# Edits to a nanobody against a CBS domain-containing protein

Target, a CBS domain-containing protein: MADFVREVMTPGVVAVRPDASLVEAAQLMRSQDIGDVVVADGQQVVGVLTDRDITVRAVADGDDPAVVSAESVCTRDPVLLAPDDPVGAAVALMRTHAVRRLPVVEDGLPVGMVSLGDLAEAQDPDSALAQISRAEPADRDAR

Starting nanobody (both chains are numbered sequentially): EVQLVESGGGLVQAGGSLRLSCVASGISISKNSMAWYRQPPGNERDWVATIRPNLTIFADSVKGRFTVSRDNAKNTLYLQMNSLEPEDTATYYCWDSKEKIWGQGTLVTVSS

Predicted complex (target, then binder):
Amino acid sequence: MADFVREVMTPGVVAVRPDASLVEAAQLMRSQDIGDVVVADGQQVVGVLTDRDITVRAVADGDDPAVVSAESVCTRDPVLLAPDDPVGAAVALMRTHAVRRLPVVEDGLPVGMVSLGDLAEAQDPDSALAQISRAEPADRDAR
Amino acid sequence: EVQLVESGGGLVQAGGSLRLSCVASGISISKNSMAWYRQPPGNERDWVATIRPNLTIFADSVKGRFTVSRDNAKNTLYLQMNSLEPEDTATYYCWDSKEKIWGQGTLVTVSS
């Protein structure tokens, strides 16, 4: 069984620049089959932007996604995991903040992502959630 | 050398309180991510709480009953345990993420 975030995380992050348009972010989400991206300024995490954020925070306000920037719509200063955080802390943070994915950062650098499905497989690979997560596309975890 | 030494364990009746200490030497803990874990008899070690700069978070089983603090002048991490229940019986360990070291543990026994 996994004790630490580094043991369950998906290494690597999909990121956009803070000044990227929402169209560019959405195109990356589509091409990578994911529901969120990290907004990063060089190697520093600025925020997390989800497909729900684009819909609720920009489209619902009638904003033009071709010119609105990722950083203006993203969730700034997101809760971050460290690779040596316990898996239980990741679960507690996801519940407290109502998120299904958290970025993992080491020395300021984004190094991975943890999803709810990753945690379910690590804790109980035979659980219903773990079995569902293995069968479903990654974009469901972003919700 | 770097060490973590827990103390303050003992026998306590259900509903009681106990404060555990974890004294660090050879490192400063003021900005580290640190955690408390516990190992009930015959079971695996469970996470209890984590403290980092600007973040303190607890396992659901102890939330609202336990608090964590640190005293930088004494280089000590504390776990205040209130409203103790028999299922809180365990050996309690502190852990430092920077050096990736465990303490030796202190036994807490909660009697009904």

All structures and binding effects here are model predictions, and experiments might show otherwise.

Mutant 1. S97→A edits a CDR3 serine that rests against target D84. Predicted binding improves, and the mutant becomes the working design. Alanine keeps the D84 contact, and binder R52 gains one with target A82. The hydroxyl seems dispensable, and losing it may spare the cost of burying a polar group.

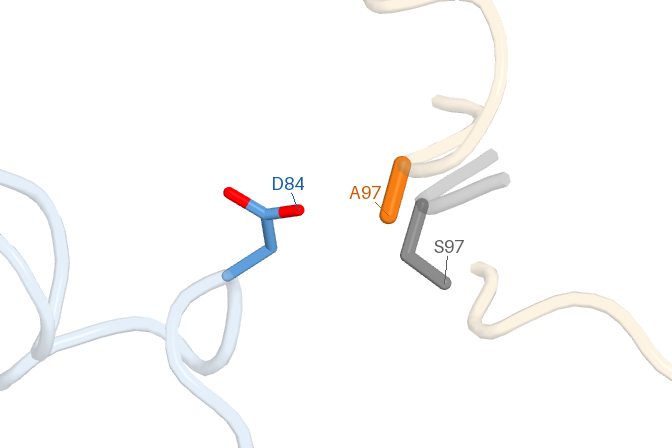
S97→A beside target D84, with the old side chain gray, the new one orange and target residues blue. The close-ups each come from a single predicted structure, whose polar contacts are dashed; the text counts only contacts that most of the models share.

Mutant 2. S33→H/K100→N replaces a CDR1 serine that grazes target D85 and a CDR3 lysine that forms a salt bridge with target D84 near the like-charged R6. The pair is predicted to strengthen the interaction, and both edits are carried forward. H33 lies against D84 and D85 and hydrogen-bonds to D85, while N100 makes no lasting contact. Histidine's reach into this acidic loop plausibly helps, though neither edit is tested alone.

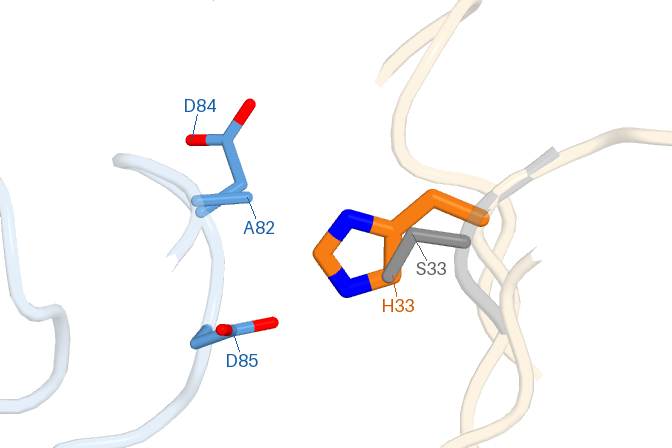
S33→H with target A82, D84 and D85.

Mutant 3. A97→Y puts an aromatic ring where alanine meets target D84. Predicted affinity falls sharply relative to the working design, and A97 stays. No reliable binding arrangement emerges, which suggests that the space beside D84 cannot hold so large a side chain.

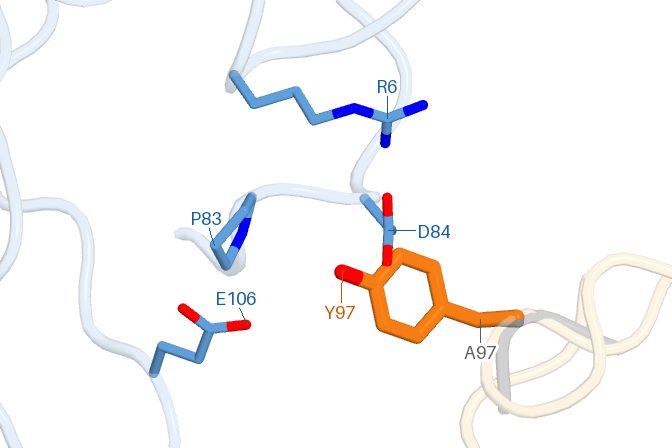
A97→Y laid onto the earlier design's pose, with target R6, P83, D84 and E106.

Mutant 4. H33→Y/N54→T/A97→G changes the histidine on target D84 and D85, a CDR2 asparagine with no stable contact, and the alanine on D84. The mutant's computed affinity decreases greatly, and it is set aside. Its placement is uncertain. Tyrosine may crowd the acidic loop and glycine may loosen CDR3, but these effects cannot be separated.

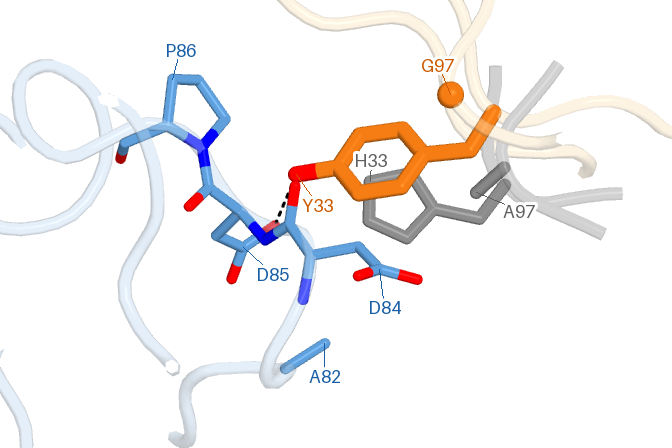
H33→Y/A97→G with target A82, D84, D85 and P86.

Mutant 5. I57→A/A97→F shortens a CDR2 isoleucine lying on target A89, A92 and L93 and enlarges the alanine at target D84. This binder is predicted to underperform the working design by far and is dropped. It cannot be positioned with confidence. Phenylalanine probably shares tyrosine's difficulty at 97, and A57 would cover less of the nonpolar helix face.

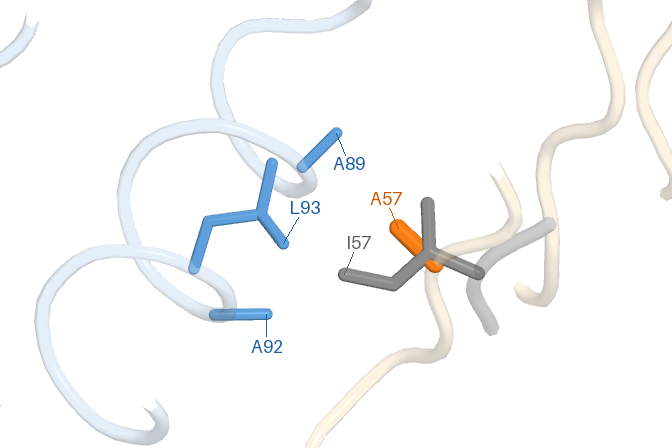
I57→A with target A89, A92 and L93.

Mutant 6. T50→F/R52→I/A97→Y alters a CDR2 threonine skirting target D85 and P86, the CDR2 arginine, and the alanine on target D84. That arginine touches target A82, pairs with D85 and hydrogen-bonds to the L80 backbone. With these edits, the modelled hold loosens greatly, and none is kept. No dependable pose results. Since Y97 alone has a similar effect, little can be concluded about its companions.

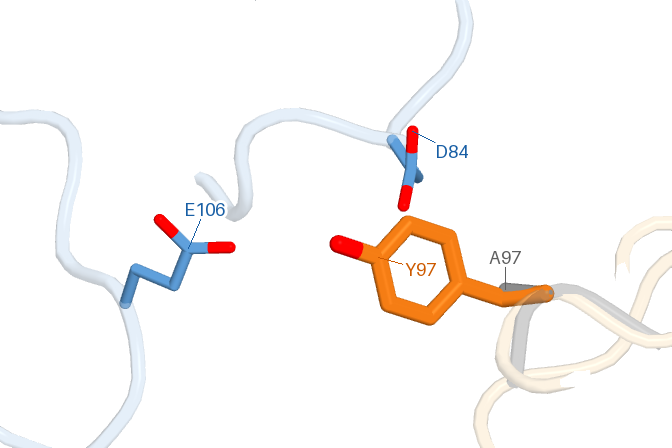
A97→Y laid onto the earlier design's pose, with target D84 and E106.

Mutant 7. R52→I/L55→I/N100→K replaces the same arginine, a CDR2 leucine on target L93, and the asparagine that lacks a steady partner. Predicted binding improves, making this the working design. The pose shifts: I52 only brushes the target, I55 settles on target V79, and K100 bridges target D84 and E106, though still near R6. Binder H33 trades target D84 for L81 and A82, and framework Y37 reaches target P86. The extra packing and salt bridges may outweigh the arginine's lost bonds, but no single edit can be credited.

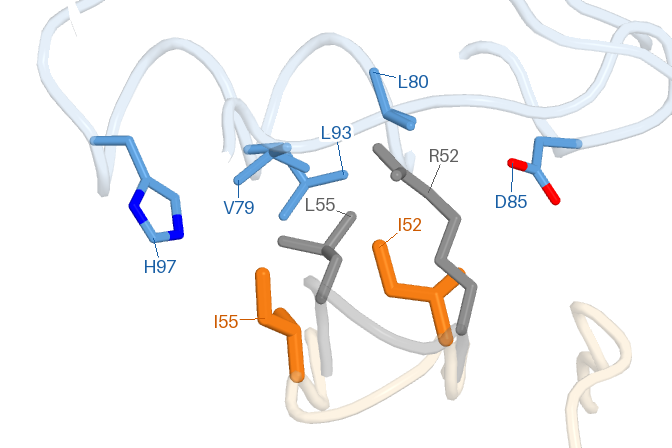
R52→I/L55→I with target V79, L80, D85, L93 and H97, the old binder laid onto the new pose.

Mutant 8. A35→I enlarges a CDR1 alanine at the edge of target P86. The edit is predicted to weaken the interaction and is not retained. I35 does press on P86, but binder Y37 loses that proline and binder T50 loses target A89. The added bulk appears to prop its neighbors away from the surface.

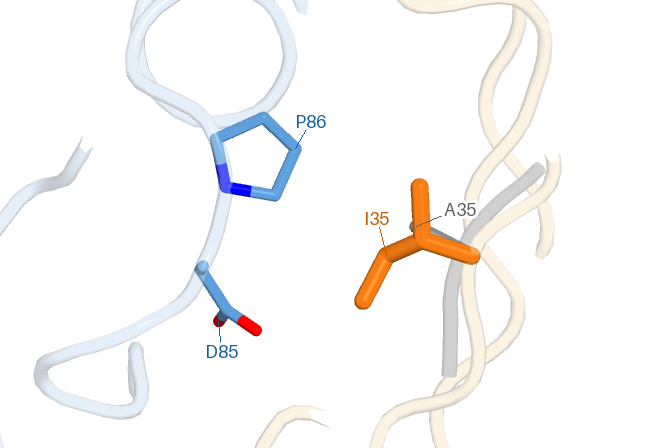
A35→I with target D85 and P86.

Mutant 9. F58→Y adds a hydroxyl to a CDR2 ring that scarcely reaches target A92. Predicted affinity stays about level, and the working design keeps F58. Tyrosine is equally peripheral, so its hydroxyl probably finds no partner on the target.

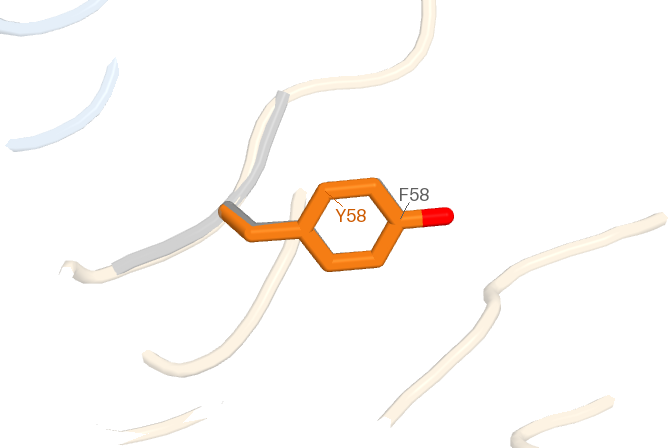
F58→Y, with no target residue close enough to be drawn.

Mutant 10. H33→S/I52→R restores two starting residues, replacing the histidine on target L81, A82 and D85 and the lightly engaged isoleucine. Computed affinity decreases steeply, so H33 and I52 remain. R52 recovers its bonds to target L80 and D85, but S33 hardly meets D85. Binder I55 moves from target V79 to L93, and binder K63 hydrogen-bonds to target T96, while binder Y37 and T50 lose target P86 and A89. The arginine's bonds apparently cannot compensate for the packing lost across the interface.

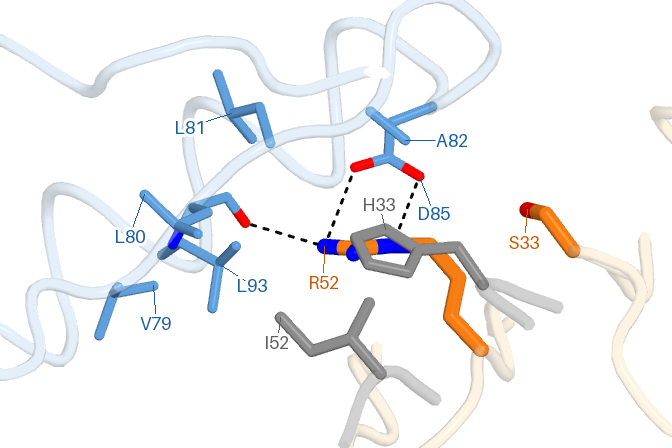
H33→S/I52→R with target V79, L80, L81, A82, D85 and L93.

Mutant 11. T50→H/I52→V/I57→L changes the threonine on target A89, the loosely contacting isoleucine, and the isoleucine on target A89 and A92. The mutant is predicted to fall far behind the working design and is discarded. Its pose is unreliable, leaving the cause open, although histidine may be too large to sit against A89.

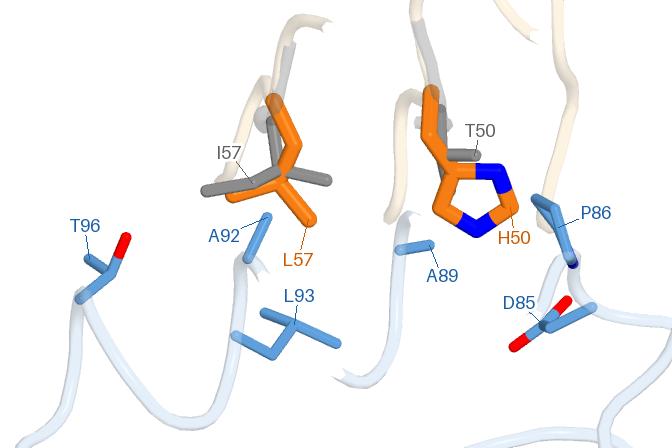
T50→H/I57→L with target D85, P86, A89, A92, L93 and T96.

Mutant 12. T50→L/A97→L places leucines where small residues meet target A89 and D84. With both present, the predicted grip slackens greatly, and neither is adopted. L50 extends to target D85 and P86, and L97 to D85, but binder W95 loses target F4 and D84, including a backbone hydrogen bond. The larger residues seem to gain their contacts at the tryptophan's expense.

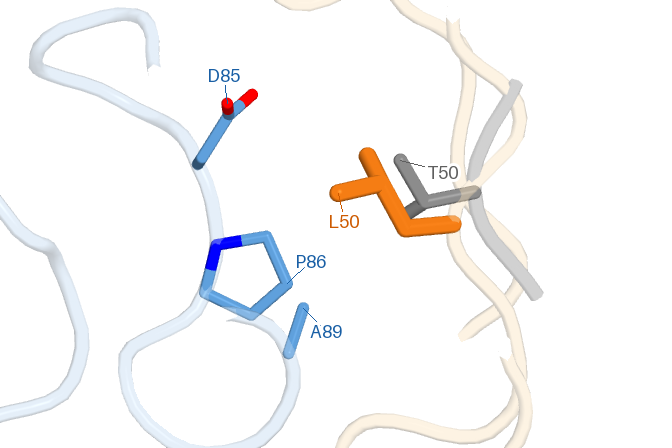
T50→L with target D85, P86 and A89.

Mutant 13. H33→I/T50→V/A97→H replaces the histidine bonded to target D85, the threonine on target A89 and the alanine on target D84. Modelled binding worsens markedly, and the working design is unchanged. No trustworthy complex emerges. Isoleucine cannot supply the side-chain hydrogen bond to D85, and another ring at 97 may crowd D84; either could contribute.

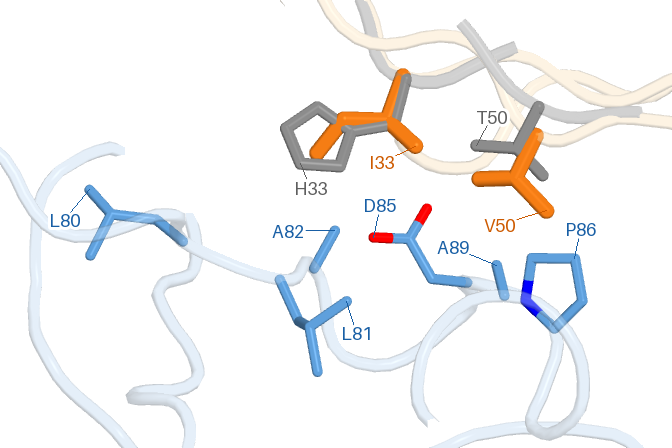
H33→I/T50→V laid onto the earlier design's pose, with target L80, L81, A82, D85, P86 and A89.

Mutant 14. I52→Y/A97→N introduces polar groups at the isoleucine bordering target V79, L80, D85 and L93 and at the alanine on target D84. The pair is predicted to weaken the interaction greatly and is not kept. Both new residues hydrogen-bond to D85, and Y52 touches L93. However, binder H33 loses its packing on target A82 and D85, and binder Y37 leaves target P86. Crowding around D85 may disturb the existing fit.

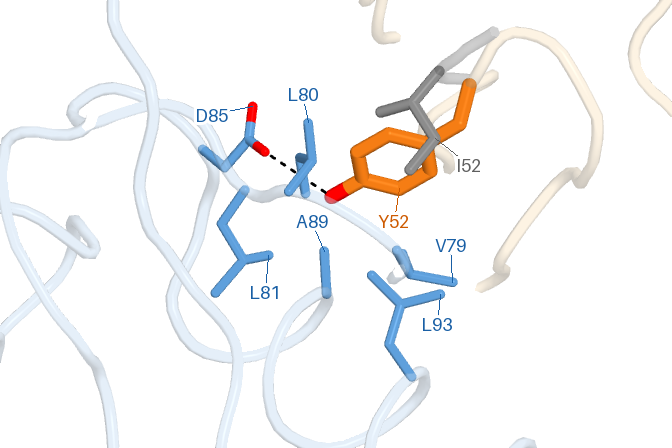
I52→Y with target V79, L80, L81, D85, A89 and L93.

Mutant 15. I55→L/F58→Y/A97→S edits the isoleucine on target V79, the ring near target A92 and the alanine on target D84. Predicted affinity is roughly unchanged, and the working design stands. L55 adds target L93 and H97, and binder S97 hydrogen-bonds to target D85 and the D84 backbone. Y58 remains marginal, while binder I57 loses target A89. Gains and losses may cancel, and serine seems small enough for this site.

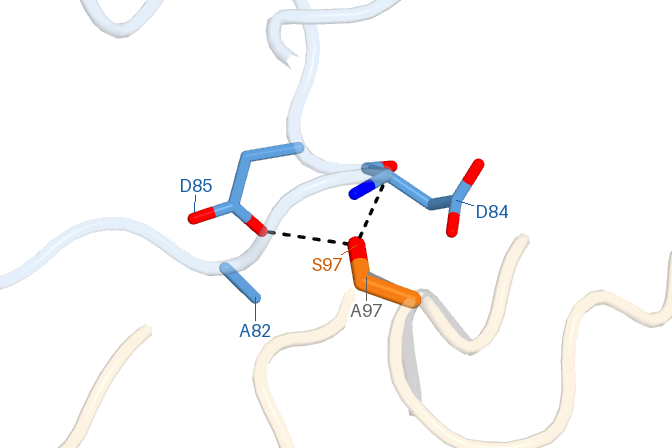
A97→S with target A82, D84 and D85.

Mutant 16. I52→M/W95→I replaces the lightly touching isoleucine and the CDR3 tryptophan, which rests on target F4 and D84 and hydrogen-bonds to the D84 backbone. Computed affinity drops far, and the mutant is set aside. M52 reaches target L93, but I95 has no steady partner, binder I57 loses target A89, and binder K100 loses target E106. Removal of the indole's broad face and hydrogen-bond donor is the likelier cause, though it is not isolated.

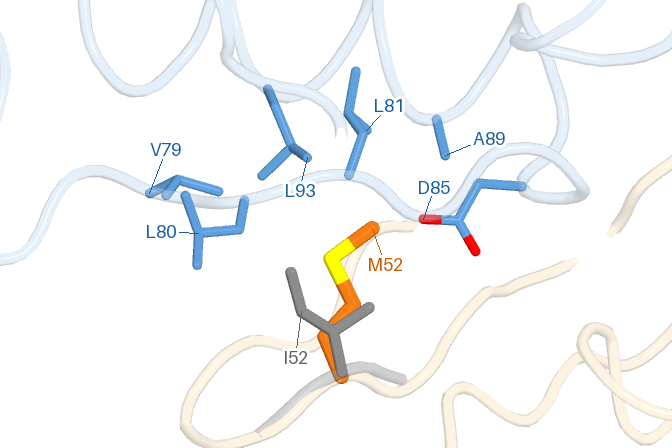
I52→M with target V79, L80, L81, D85, A89 and L93.

Mutant 17. K100→R exchanges the lysine that bridges target D84 and E106 near R6. This binder is predicted to perform like the working design, which retains K100. Arginine keeps both salt bridges and the proximity to R6, suggesting that either long, positive side chain serves.

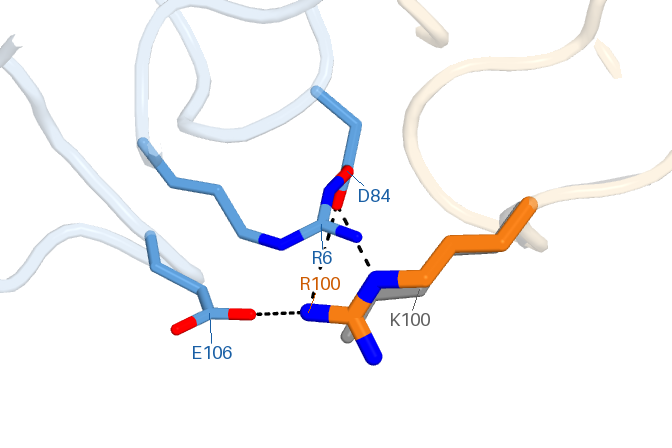
K100→R with target R6, D84 and E106.

The best design overall is mutant 7, which differs from the start by S33→H/R52→I/L55→I/S97→A. It is predicted to bind far better than the starting nanobody, with a confidently modelled interface.

Final sequence: EVQLVESGGGLVQAGGSLRLSCVASGISISKNHMAWYRQPPGNERDWVATIIPNITIFADSVKGRFTVSRDNAKNTLYLQMNSLEPEDTATYYCWDAKEKIWGQGTLVTVSS

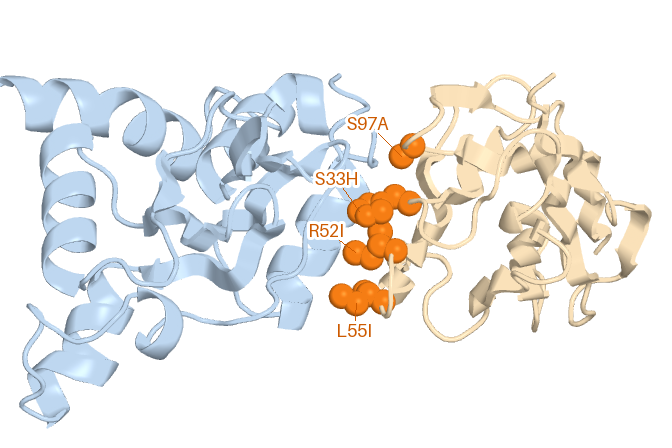
The final complex, with the target pale blue, the binder pale orange and side chains that differ from the start as orange spheres.

The predictions favor a binder that meets the target's acidic loop with a few well-fitted residues: histidine at 33 for target L81, A82 and D85, tryptophan at 95 for target F4 and D84, and lysine or arginine at 100 for target D84 and E106. Binder position 97 suits alanine or serine. Beside this loop, the favored surface is largely nonpolar, with binder I55 on target V79, T50 and I57 on the helix around target A89, and Y37 and W47 on target P86. Binder D60 adds a salt bridge to target R95, although it, Y37 and W47 are never varied. Isoleucine at binder position 52 accompanies the best fit despite little direct contact, and 58 accepts phenylalanine or tyrosine.

The predictions disfavor bulk at binder positions 35 and 97 and, on the evidence of combined edits only, larger residues at 50 and replacement of H33 or W95. New contacts are best avoided when they displace the existing packing on target F4, P86 or A89.